Interviewer: The target is the GTP-binding protein from Oceanispirochaeta crateris: MGPLLKKKICLLGSFGVGKTSLIRQYVSHVYSEEYISTIGVHISKKELILPSGTELSLLIWDLEGQDEIHDFSKNYLKGMSAYFLVADGTRAETLMTAQNLYQSLAGEYSDIPSILILNKNDLSEKWQLDESQYSDFIQDGIEVIQTSAKTGDGVEAGFLSLAEKVTGL

The starting nanobody, numbered sequentially like the target, is: QVQLQESGGGLVQAGGSLRLSCAASGTLSSNNIMGWYRQAPGKERELVAGIASDGSTKYADSVKSRFTISRDNAKNTVYLQMNSLKPEDTAVYYCAAFDLSLDLKLYWGQGTQVTVSS

Predicted complex (target, then binder):
């Protein structure tokens, strides 16, 4: 008997913030190279058992992040149960992109959970962010997690936290 | 199960036109994309044009303004009108359907040959 729940989550953010690396740190394989070449998204699958005992299959969609919206972008987001907004903590402009993406999704997707990921915390001397720059996320109740796709710090915790939010636990 | 059947391929002189059709049997979810891909000998399969169930379209740069994709949702059929054909358009053209539901299914047709002679 397979997993009892399937949930779709998306990772959003600009180029170079490390979305693909975060996924690779969390999962051991991609779903299919054919999907990558044909629809232009990276999809991975992770099966897990939550602390509650709930069996969950996550479909993890790595949308090509950009300032450009693809014609099919709306279709790729459809049906997502949660999303990560990913920024590079060493490049403050990537946080502004995450803020703009958050605002563009708030109308249609206001009811689904999101987490702000501030990636590359292994580069502490190059870190450009302080809490005042993302306080609006905190005020909206959005969890903020620092990660490193290079060291793995925060990655498992971030995905587990989002997974618990999509199951309502 | 979805099965795709292409038709409309053939031989045509440069500058000519062809219309490809692809009928899907079975049921796709409400969130799906149908489209046309092509593969020339020795090359990788590449997107030509796609159309989502909501009417959104995407075209490869090489075919913009010459090709038009359209869709009849009631018949589960997608069409590719190919005008101003060039010898480099010669390829096997495949219909594809992407069911973007949580089961995430990809279906391919058998392919139809398009040959553009100079």
């Amino acid at each position: 008997m397979g997993p009892l729940l399937k949930k779709k989550i998306c990772l959003l953010g600009s180029f170079g913030v490390g979305k693909t690396s975060l996924i690779r740190q969390y999962v051991s394989h991609v779903y299919s190279e054919e999907y990558i070449s044909t629809i232009g998204v990276h999809i991975s699958k992770k099966e897990l058992i939550l602390p509650s005992g709930t069996e969950l299959s996550l479909l993890i969609w790595d949308l090509e992040g950009q300032d450009e919206i693809h014609d099919f972008s709306k279709n790729y987001l459809k049906g997502m149960s949660a999303y990560f907004l990913v920024a590079d903590g060493t490049r403050a402009e990537t946080l502004m992109t995450a803020q703009n993406l958050y605002q563009s999704l708030a109308g249609e997707y206001s009811d689904i959970p999101s987490i702000l990921i501030l990636n590359k915390n292994d580069l502490s001397e190059k870190w450009q962010l302080d809490e005042s720059q993302y306080s609006d996320f905190i005020q909206d109740g959005i969890e903020v997690i620092q990660t490193s796709a290079k060291t793995g710090d925060g990655v498992e915790a971030g995905f587990l936290s989002l997974a618990e939010k999509v199951t309502g636990l | 199960q979805v099965q795709l059947q292409e038709s409309g391929g053939g031989l045509v002189q440069a500058g000519g036109s062809l219309r490809l059709s692809c009928a899907a049997s079975g049921t796709l979810s409400s969130n799906n994309i149908m489209g046309w891909y092509r593969q020339a000998p020795g090359k990788e399969r590449e997107l030509v044009a796609g159309i989502a169930s909501d009417g959104s379209t995407k075209y490869a740069d090489s075919v913009k303004s010459r090709f038009t994709i359209s869709r009849d949702n009631a018949k589960n059929t997608v069409y590719l009108q190919m005008n101003s054909l060039k010898p480099e358009d010669t390829a096997v053209y495949y219909c594809a359907a992407f069911d973007l539901s949580l089961d995430l299914k990809l279906y391919w047709g058998q392919g139809t040959q398009v040959t553009v002679s100079s």

Designer: Every structure and outcome here comes from computation, and none from measurement.

Interviewer: What happens with glycine in place of the binder's Ala52?

Designer: Predicted affinity is essentially unchanged. Ala52, in CDR2, rests against the target's Phe72, which glycine only grazes. The binder's Ser53 and Ser56 gain hydrogen bonds to the target's Asn75, perhaps compensating. The starting design remains the reference for comparison.

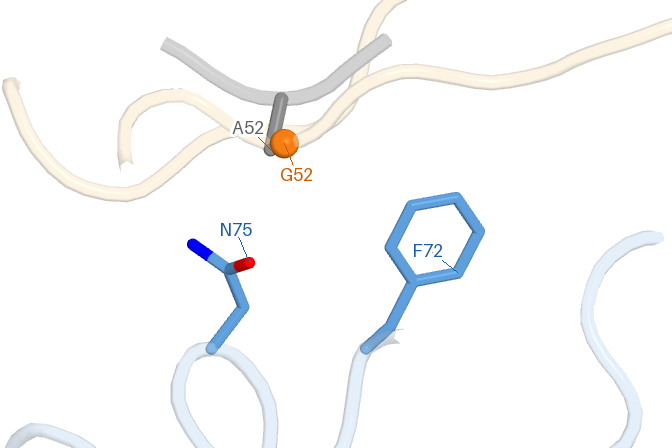
Glycine in place of Ala52 near Phe72 and Asn75, with old side chains gray, new ones orange and target residues blue. The close-ups each come from a single predicted structure, whose polar contacts are dashed; the text follows the consensus of the predictions, so the two can differ.

Interviewer: And leucine in place of Ala52, with arginine in place of Asp103?

Designer: Computed binding goes down sharply, and the variant has no reliable placement. Leucine may crowd the target's Phe72, while arginine puts a positive charge where CDR3's Asp103 pairs with the target's Lys6. Either could be responsible.

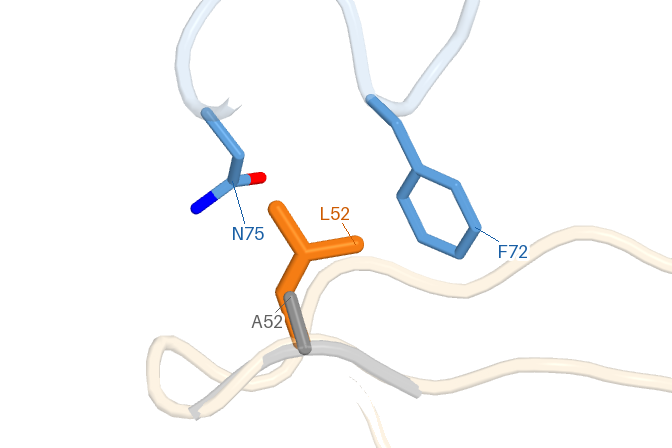
Leucine in place of Ala52, overlaid on the earlier pose beside Phe72 and Asn75.

Interviewer: What about leucine in place of Ile33 and phenylalanine in place of Leu102?

Designer: This variant comes out ahead in the prediction and becomes the reference. In CDR1, Leu33 keeps the target's Phe72 but lets go of Tyr76. In CDR3, Phe102 retains the target's Lys6 and Leu59, trading Lys8 for Lys7, Lys45 and Ser57. A broad ring plausibly suits these strands, where lysine stems offer nonpolar surface, though the two edits share the credit.

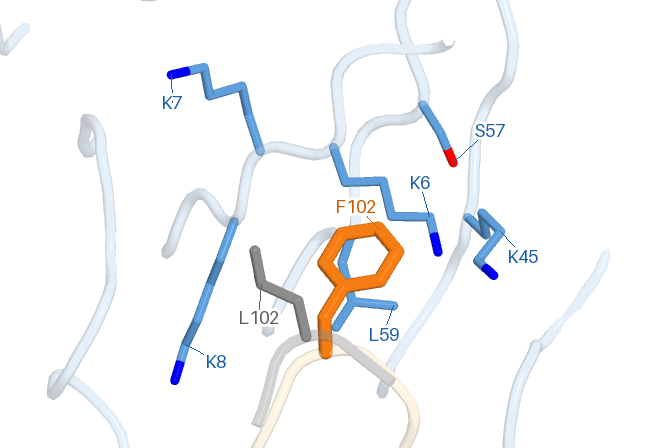
Phenylalanine in place of Leu102, with Lys6, Lys45 and Leu59.

Interviewer: Next come isoleucine in place of Leu28, aspartate in place of Leu33, phenylalanine in place of Ala52 and histidine in place of Lys58.

Designer: Predicted affinity decreases greatly, with no trustworthy pose. The binder's Leu28 has no lasting contact, but Leu33 and Lys58 both lie against the target's Phe72, and Ala52 against Asn75. Burying a charge beside that ring, or forcing in another ring, could disrupt the fit.

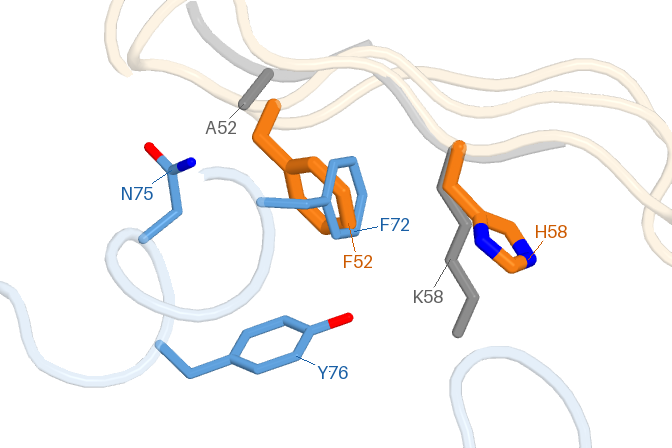
Phenylalanine in place of Ala52 and histidine in place of Lys58, overlaid on the earlier pose near Phe72, Asn75 and Tyr76.

Interviewer: How does leucine in place of Gly50 fare?

Designer: Computed binding goes up, and this edit joins the reference. Gly50, in CDR2, hardly reaches the target's Phe72, whereas leucine settles against it. Since nothing else is edited, the likely explanation is that a nonpolar side chain fills space beside the ring.

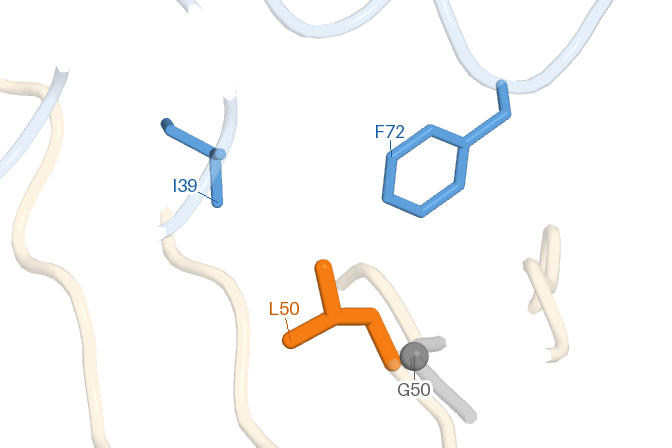
Leucine in place of Gly50, with Ile39 and Phe72.

Interviewer: What of arginine in place of Ser53 and methionine in place of Leu100?

Designer: The prediction is about level, so the reference stands. Neither residue at binder position 53 makes a steady contact. Met100, in CDR3, keeps the target's Trp61 and adds Tyr76, but the binder's Asp103 loses its salt bridge to Lys6.

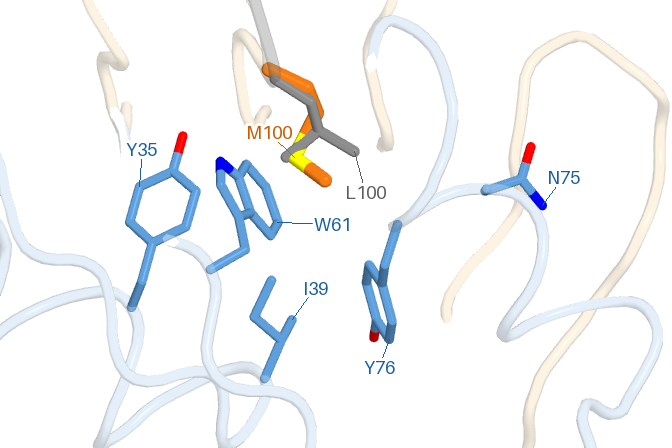
Methionine in place of Leu100, with Trp61 and Tyr76.

Interviewer: And tyrosine in place of Phe98?

Designer: It is inferior by the score. This CDR3 ring still meets the target's Tyr35, Thr38 and Ile39, and gains a hydrogen bond to Thr38, but the binder's Trp108 loses its packing against Thr38. The hydroxyl may disturb a snug fit more than its bond repays.

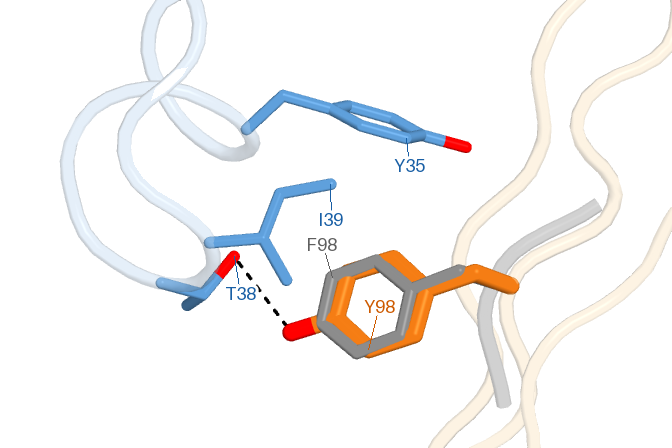
Tyrosine in place of Phe98, with Tyr35, Thr38 and Ile39.

Interviewer: Suppose we take leucine in place of Asp99 and tryptophan in place of Phe102.

Designer: Computed binding holds roughly steady, and neither edit is kept. Leu99 gains a backbone hydrogen bond to the target's Tyr35. Trp102 covers much the same strand surface as phenylalanine, minus Lys45, while the binder's Asp103 again parts from Lys6. The larger ring brings no evident advantage.

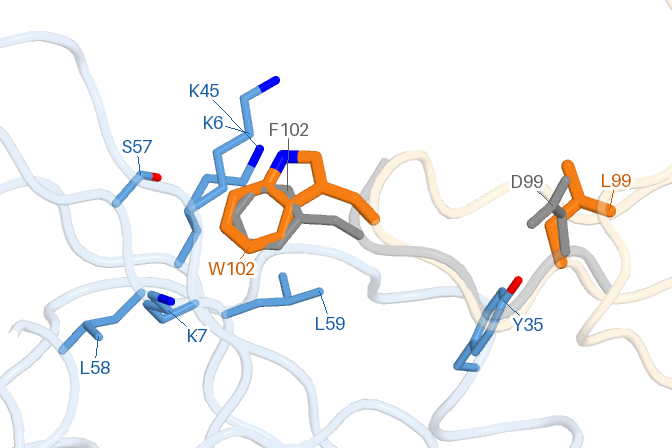
Tryptophan in place of Phe102 and leucine in place of Asp99, with Lys6, Tyr35 and Leu59.

Interviewer: What about aspartate in place of Asn31, glycine in place of Asp54, tyrosine in place of Ser56 and glycine in place of Leu100?

Designer: The variant falls far behind in the prediction and cannot be placed with confidence. In the reference, Asn31 touches the target's Lys78 and Asp54 pairs with its charge. Ser56 meets the target's Phe72 and Asn75, and Leu100 meets Trp61. The glycines remove interacting side chains and tyrosine may be too bulky, but the causes cannot be separated.

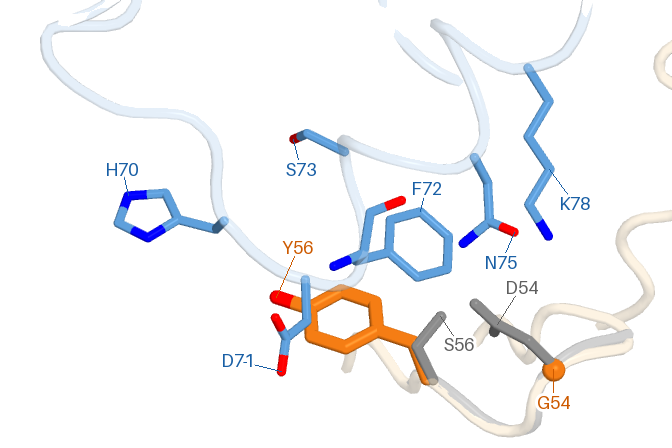
Tyrosine in place of Ser56 and glycine in place of Asp54, overlaid on the earlier pose near Phe72, Asn75 and Lys78.

Interviewer: And tryptophan in place of Leu50 with serine in place of Phe98?

Designer: Predicted affinity decreases. Trp50 reaches the target's Ile39 as well as Phe72, but Ser98 offers only a hydrogen bond to Tyr35 where the ring lay across Tyr35, Thr38 and Ile39. That lost packing is a plausible cause, though the binder's Phe102 and Asp103 also shed contacts.

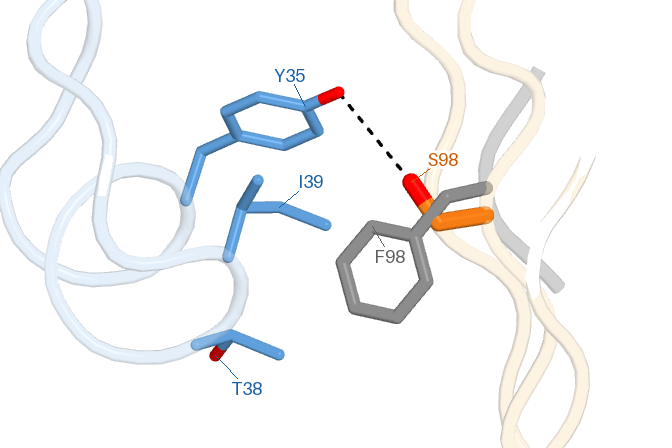
Serine in place of Phe98, with Tyr35, Thr38 and Ile39.

Interviewer: What does alanine in place of Leu106 do?

Designer: Computed binding scarcely moves, so leucine stays. Alanine at this CDR3 position keeps the target's Glu34 and gives up Tyr35, with small rearrangements elsewhere. Leucine's full length seems dispensable in this reference.

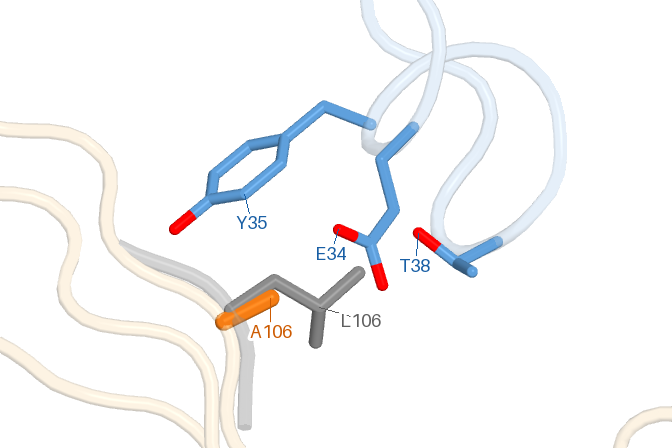
Alanine in place of Leu106, with Glu34, Tyr35 and Thr38.

Interviewer: How about tyrosine in place of Asp54 and leucine in place of Phe98?

Designer: That pair is far inferior by the score. Tyr54 leans on the target's Lys78 but cannot form aspartate's salt bridge. Leu98 holds only the target's Ile39, losing Tyr35 and Thr38, which suggests that being nonpolar is not enough there. Both losses may contribute.

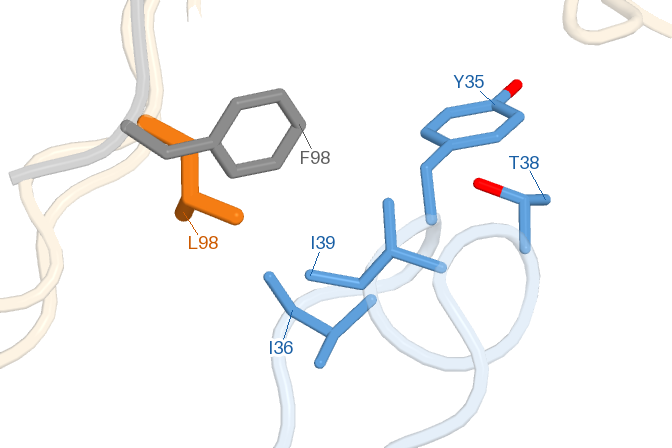
Leucine in place of Phe98, with Tyr35, Thr38 and Ile39.

Interviewer: And glycine in place of Ser56, with leucine in place of Phe102?

Designer: Computed binding goes down. Gly56 loses the hydrogen bond to the target's Asn75 and only brushes Phe72. Leu102 picks up the target's Lys8 but releases Lys45, Ser57 and Leu58. The interface thins at two separate patches, and either may matter.

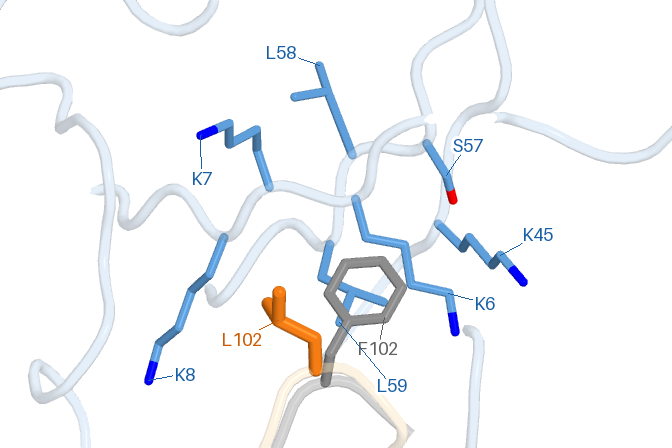
Leucine in place of Phe102, with Lys8, Lys45, Ser57 and Leu58.

Interviewer: What follows from aspartate in place of Ser30, arginine in place of Ser53, methionine in place of Leu100 and threonine in place of Leu104?

Designer: Predicted affinity increases, and all four enter the reference. Asp30 and Arg53 make no steady contact. Met100 spreads from the target's Trp61 to Tyr35, Asn75 and Tyr76. Thr104, in CDR3, gives up the target's Tyr31, Leu59 and Trp61, keeps Tyr35 and Ile43, and hydrogen-bonds to Ser32. The binder's Asp103 switches from Lys6 to Lys45. Arg53 and Met100 together were neutral earlier, so the small, polar threonine may be helping, but it is not isolated.

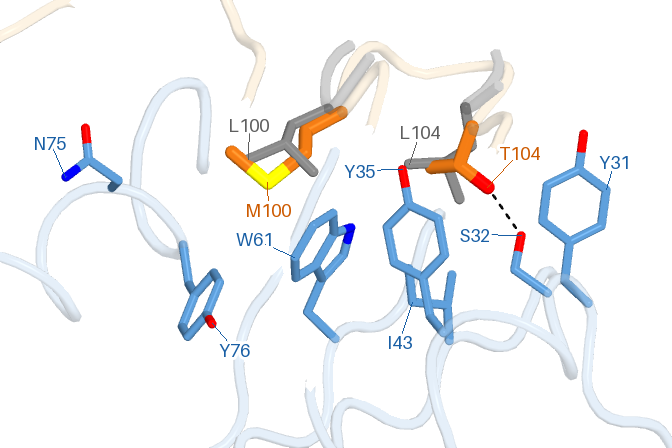
Threonine in place of Leu104 and methionine in place of Leu100, with Ser32, Tyr35, Trp61 and Tyr76.

Interviewer: Now take isoleucine in place of Leu33, glycine in place of Ser56, leucine in place of Phe102 and leucine in place of Thr104.

Designer: Computed binding goes down steeply. Ile33 regains the target's Tyr76, and Leu104 regains Tyr31 and Trp61. However, the hydrogen bonds to the target's Ser32 and Asn75 disappear, and Leu102 covers less of the strands. The recovered nonpolar contacts apparently cannot make up for that.

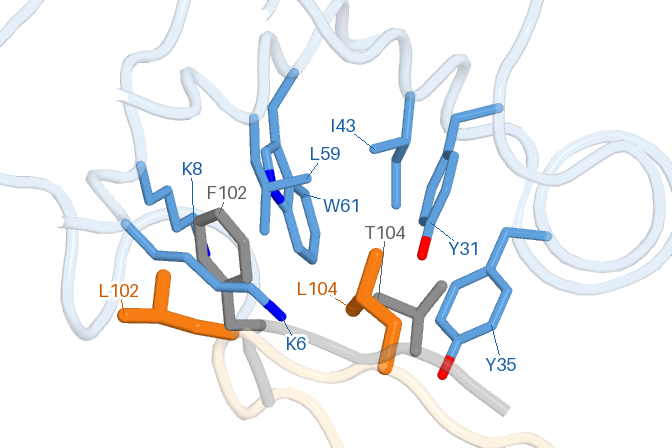
Leucine in place of both Phe102 and Thr104, with Lys6, Tyr31, Tyr35 and Trp61.

Interviewer: What about serine in place of Asp54 and glutamate in place of Leu106?

Designer: This comes out well behind in the prediction. Binder position 54 only skims the target's Asn75 either way. Glu106 loses leucine's packing against the target's Glu34, Tyr35 and Thr38, along with a backbone hydrogen bond to Glu34. Since alanine was tolerated earlier, repulsion between the glutamates is a reasonable suspect, though the binder's Ser56 also loses its contacts.

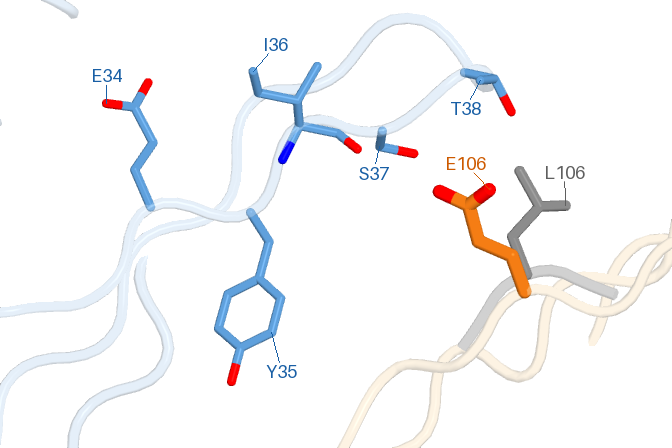
Glutamate in place of Leu106, with Glu34, Tyr35 and Thr38.

Interviewer: And alanine in place of Leu33, glycine in place of both Leu50 and Ser56, and leucine in place of Phe102?

Designer: Predicted affinity decreases markedly, and the binder shifts on the target. The smaller residues at 33, 50 and 56 all but lose the target's Phe72, while Leu102 retreats to Lys6, Lys8 and Leu59. Stripping both patches probably leaves too little to hold the original orientation.

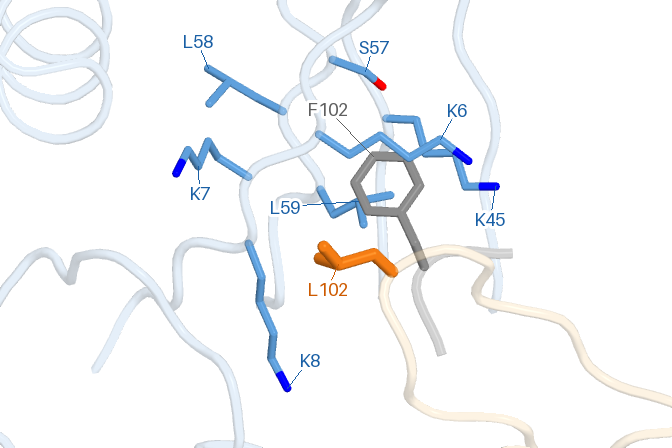
Leucine in place of Phe102, with Lys6, Lys8 and Leu59.

Interviewer: What happens with isoleucine in place of Leu50, leucine in place of Lys58, isoleucine in place of Phe98 and valine in place of Lys105?

Designer: The variant is much inferior by the score, and the pose moves. Ile50 and Leu58 still meet the target's Phe72, but Ile98 makes only glancing contact with Thr38 and Ile39. Val105 touches the target's Thr38, and the backbone hydrogen bonds from binder positions 99 and 105 to Tyr35 vanish. Losing the ring may unseat CDR3, although the other edits could contribute.

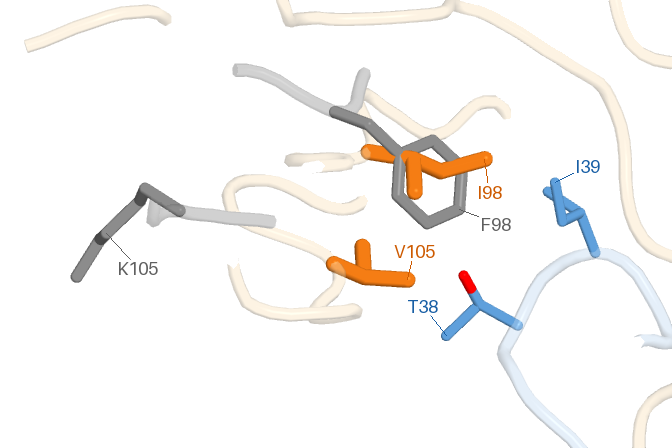
Isoleucine in place of Phe98 and valine in place of Lys105 near Thr38 and Ile39, with the old binder overlaid on the new pose.

Interviewer: Which design is best overall?

Designer: The reference carrying Asp30, Leu33, Leu50, Arg53, Met100, Phe102 and Thr104. It is far superior to the start by the score, with a confidently modelled interface: QVQLQESGGGLVQAGGSLRLSCAASGTLSDNNLMGWYRQAPGKERELVALIARDGSTKYADSVKSRFTISRDNAKNTVYLQMNSLKPEDTAVYYCAAFDMSFDTKLYWGQGTQVTVSS

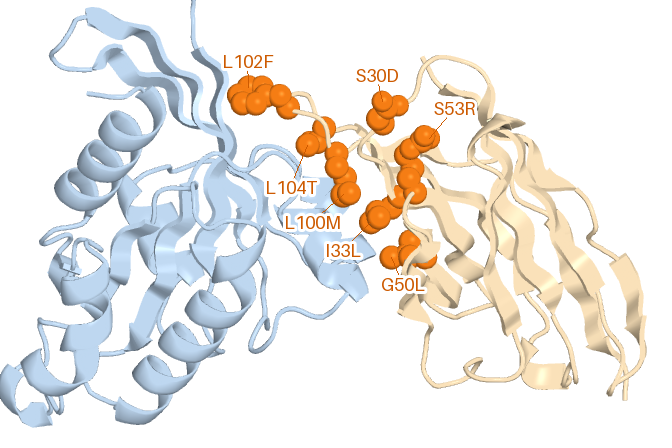
The final complex, with the target pale blue, the binder pale orange and side chains that differ from the start as orange spheres.

Interviewer: So what does this target want from a binder?

Designer: The predictions favor nonpolar cover for the target's Phe72, especially from leucine at binder position 50, alongside Leu33, Ser56 and Lys58, with position 52 kept small. They favor phenylalanine at 98 against the target's Tyr35, Thr38 and Ile39, since every variant replacing it falls behind. An aromatic ring at 102 appears to suit the strands around the target's Lys6 and Leu59.

With less certainty, they favor methionine at 100 among the target's aromatic residues, threonine at 104 bonding to Ser32, and aspartate at 103 near a target lysine. The combinations that fare poorly suggest avoiding negative charge at binder positions 33 and 106, bulk at 52, and shrinking the side chains that surround the target's Phe72.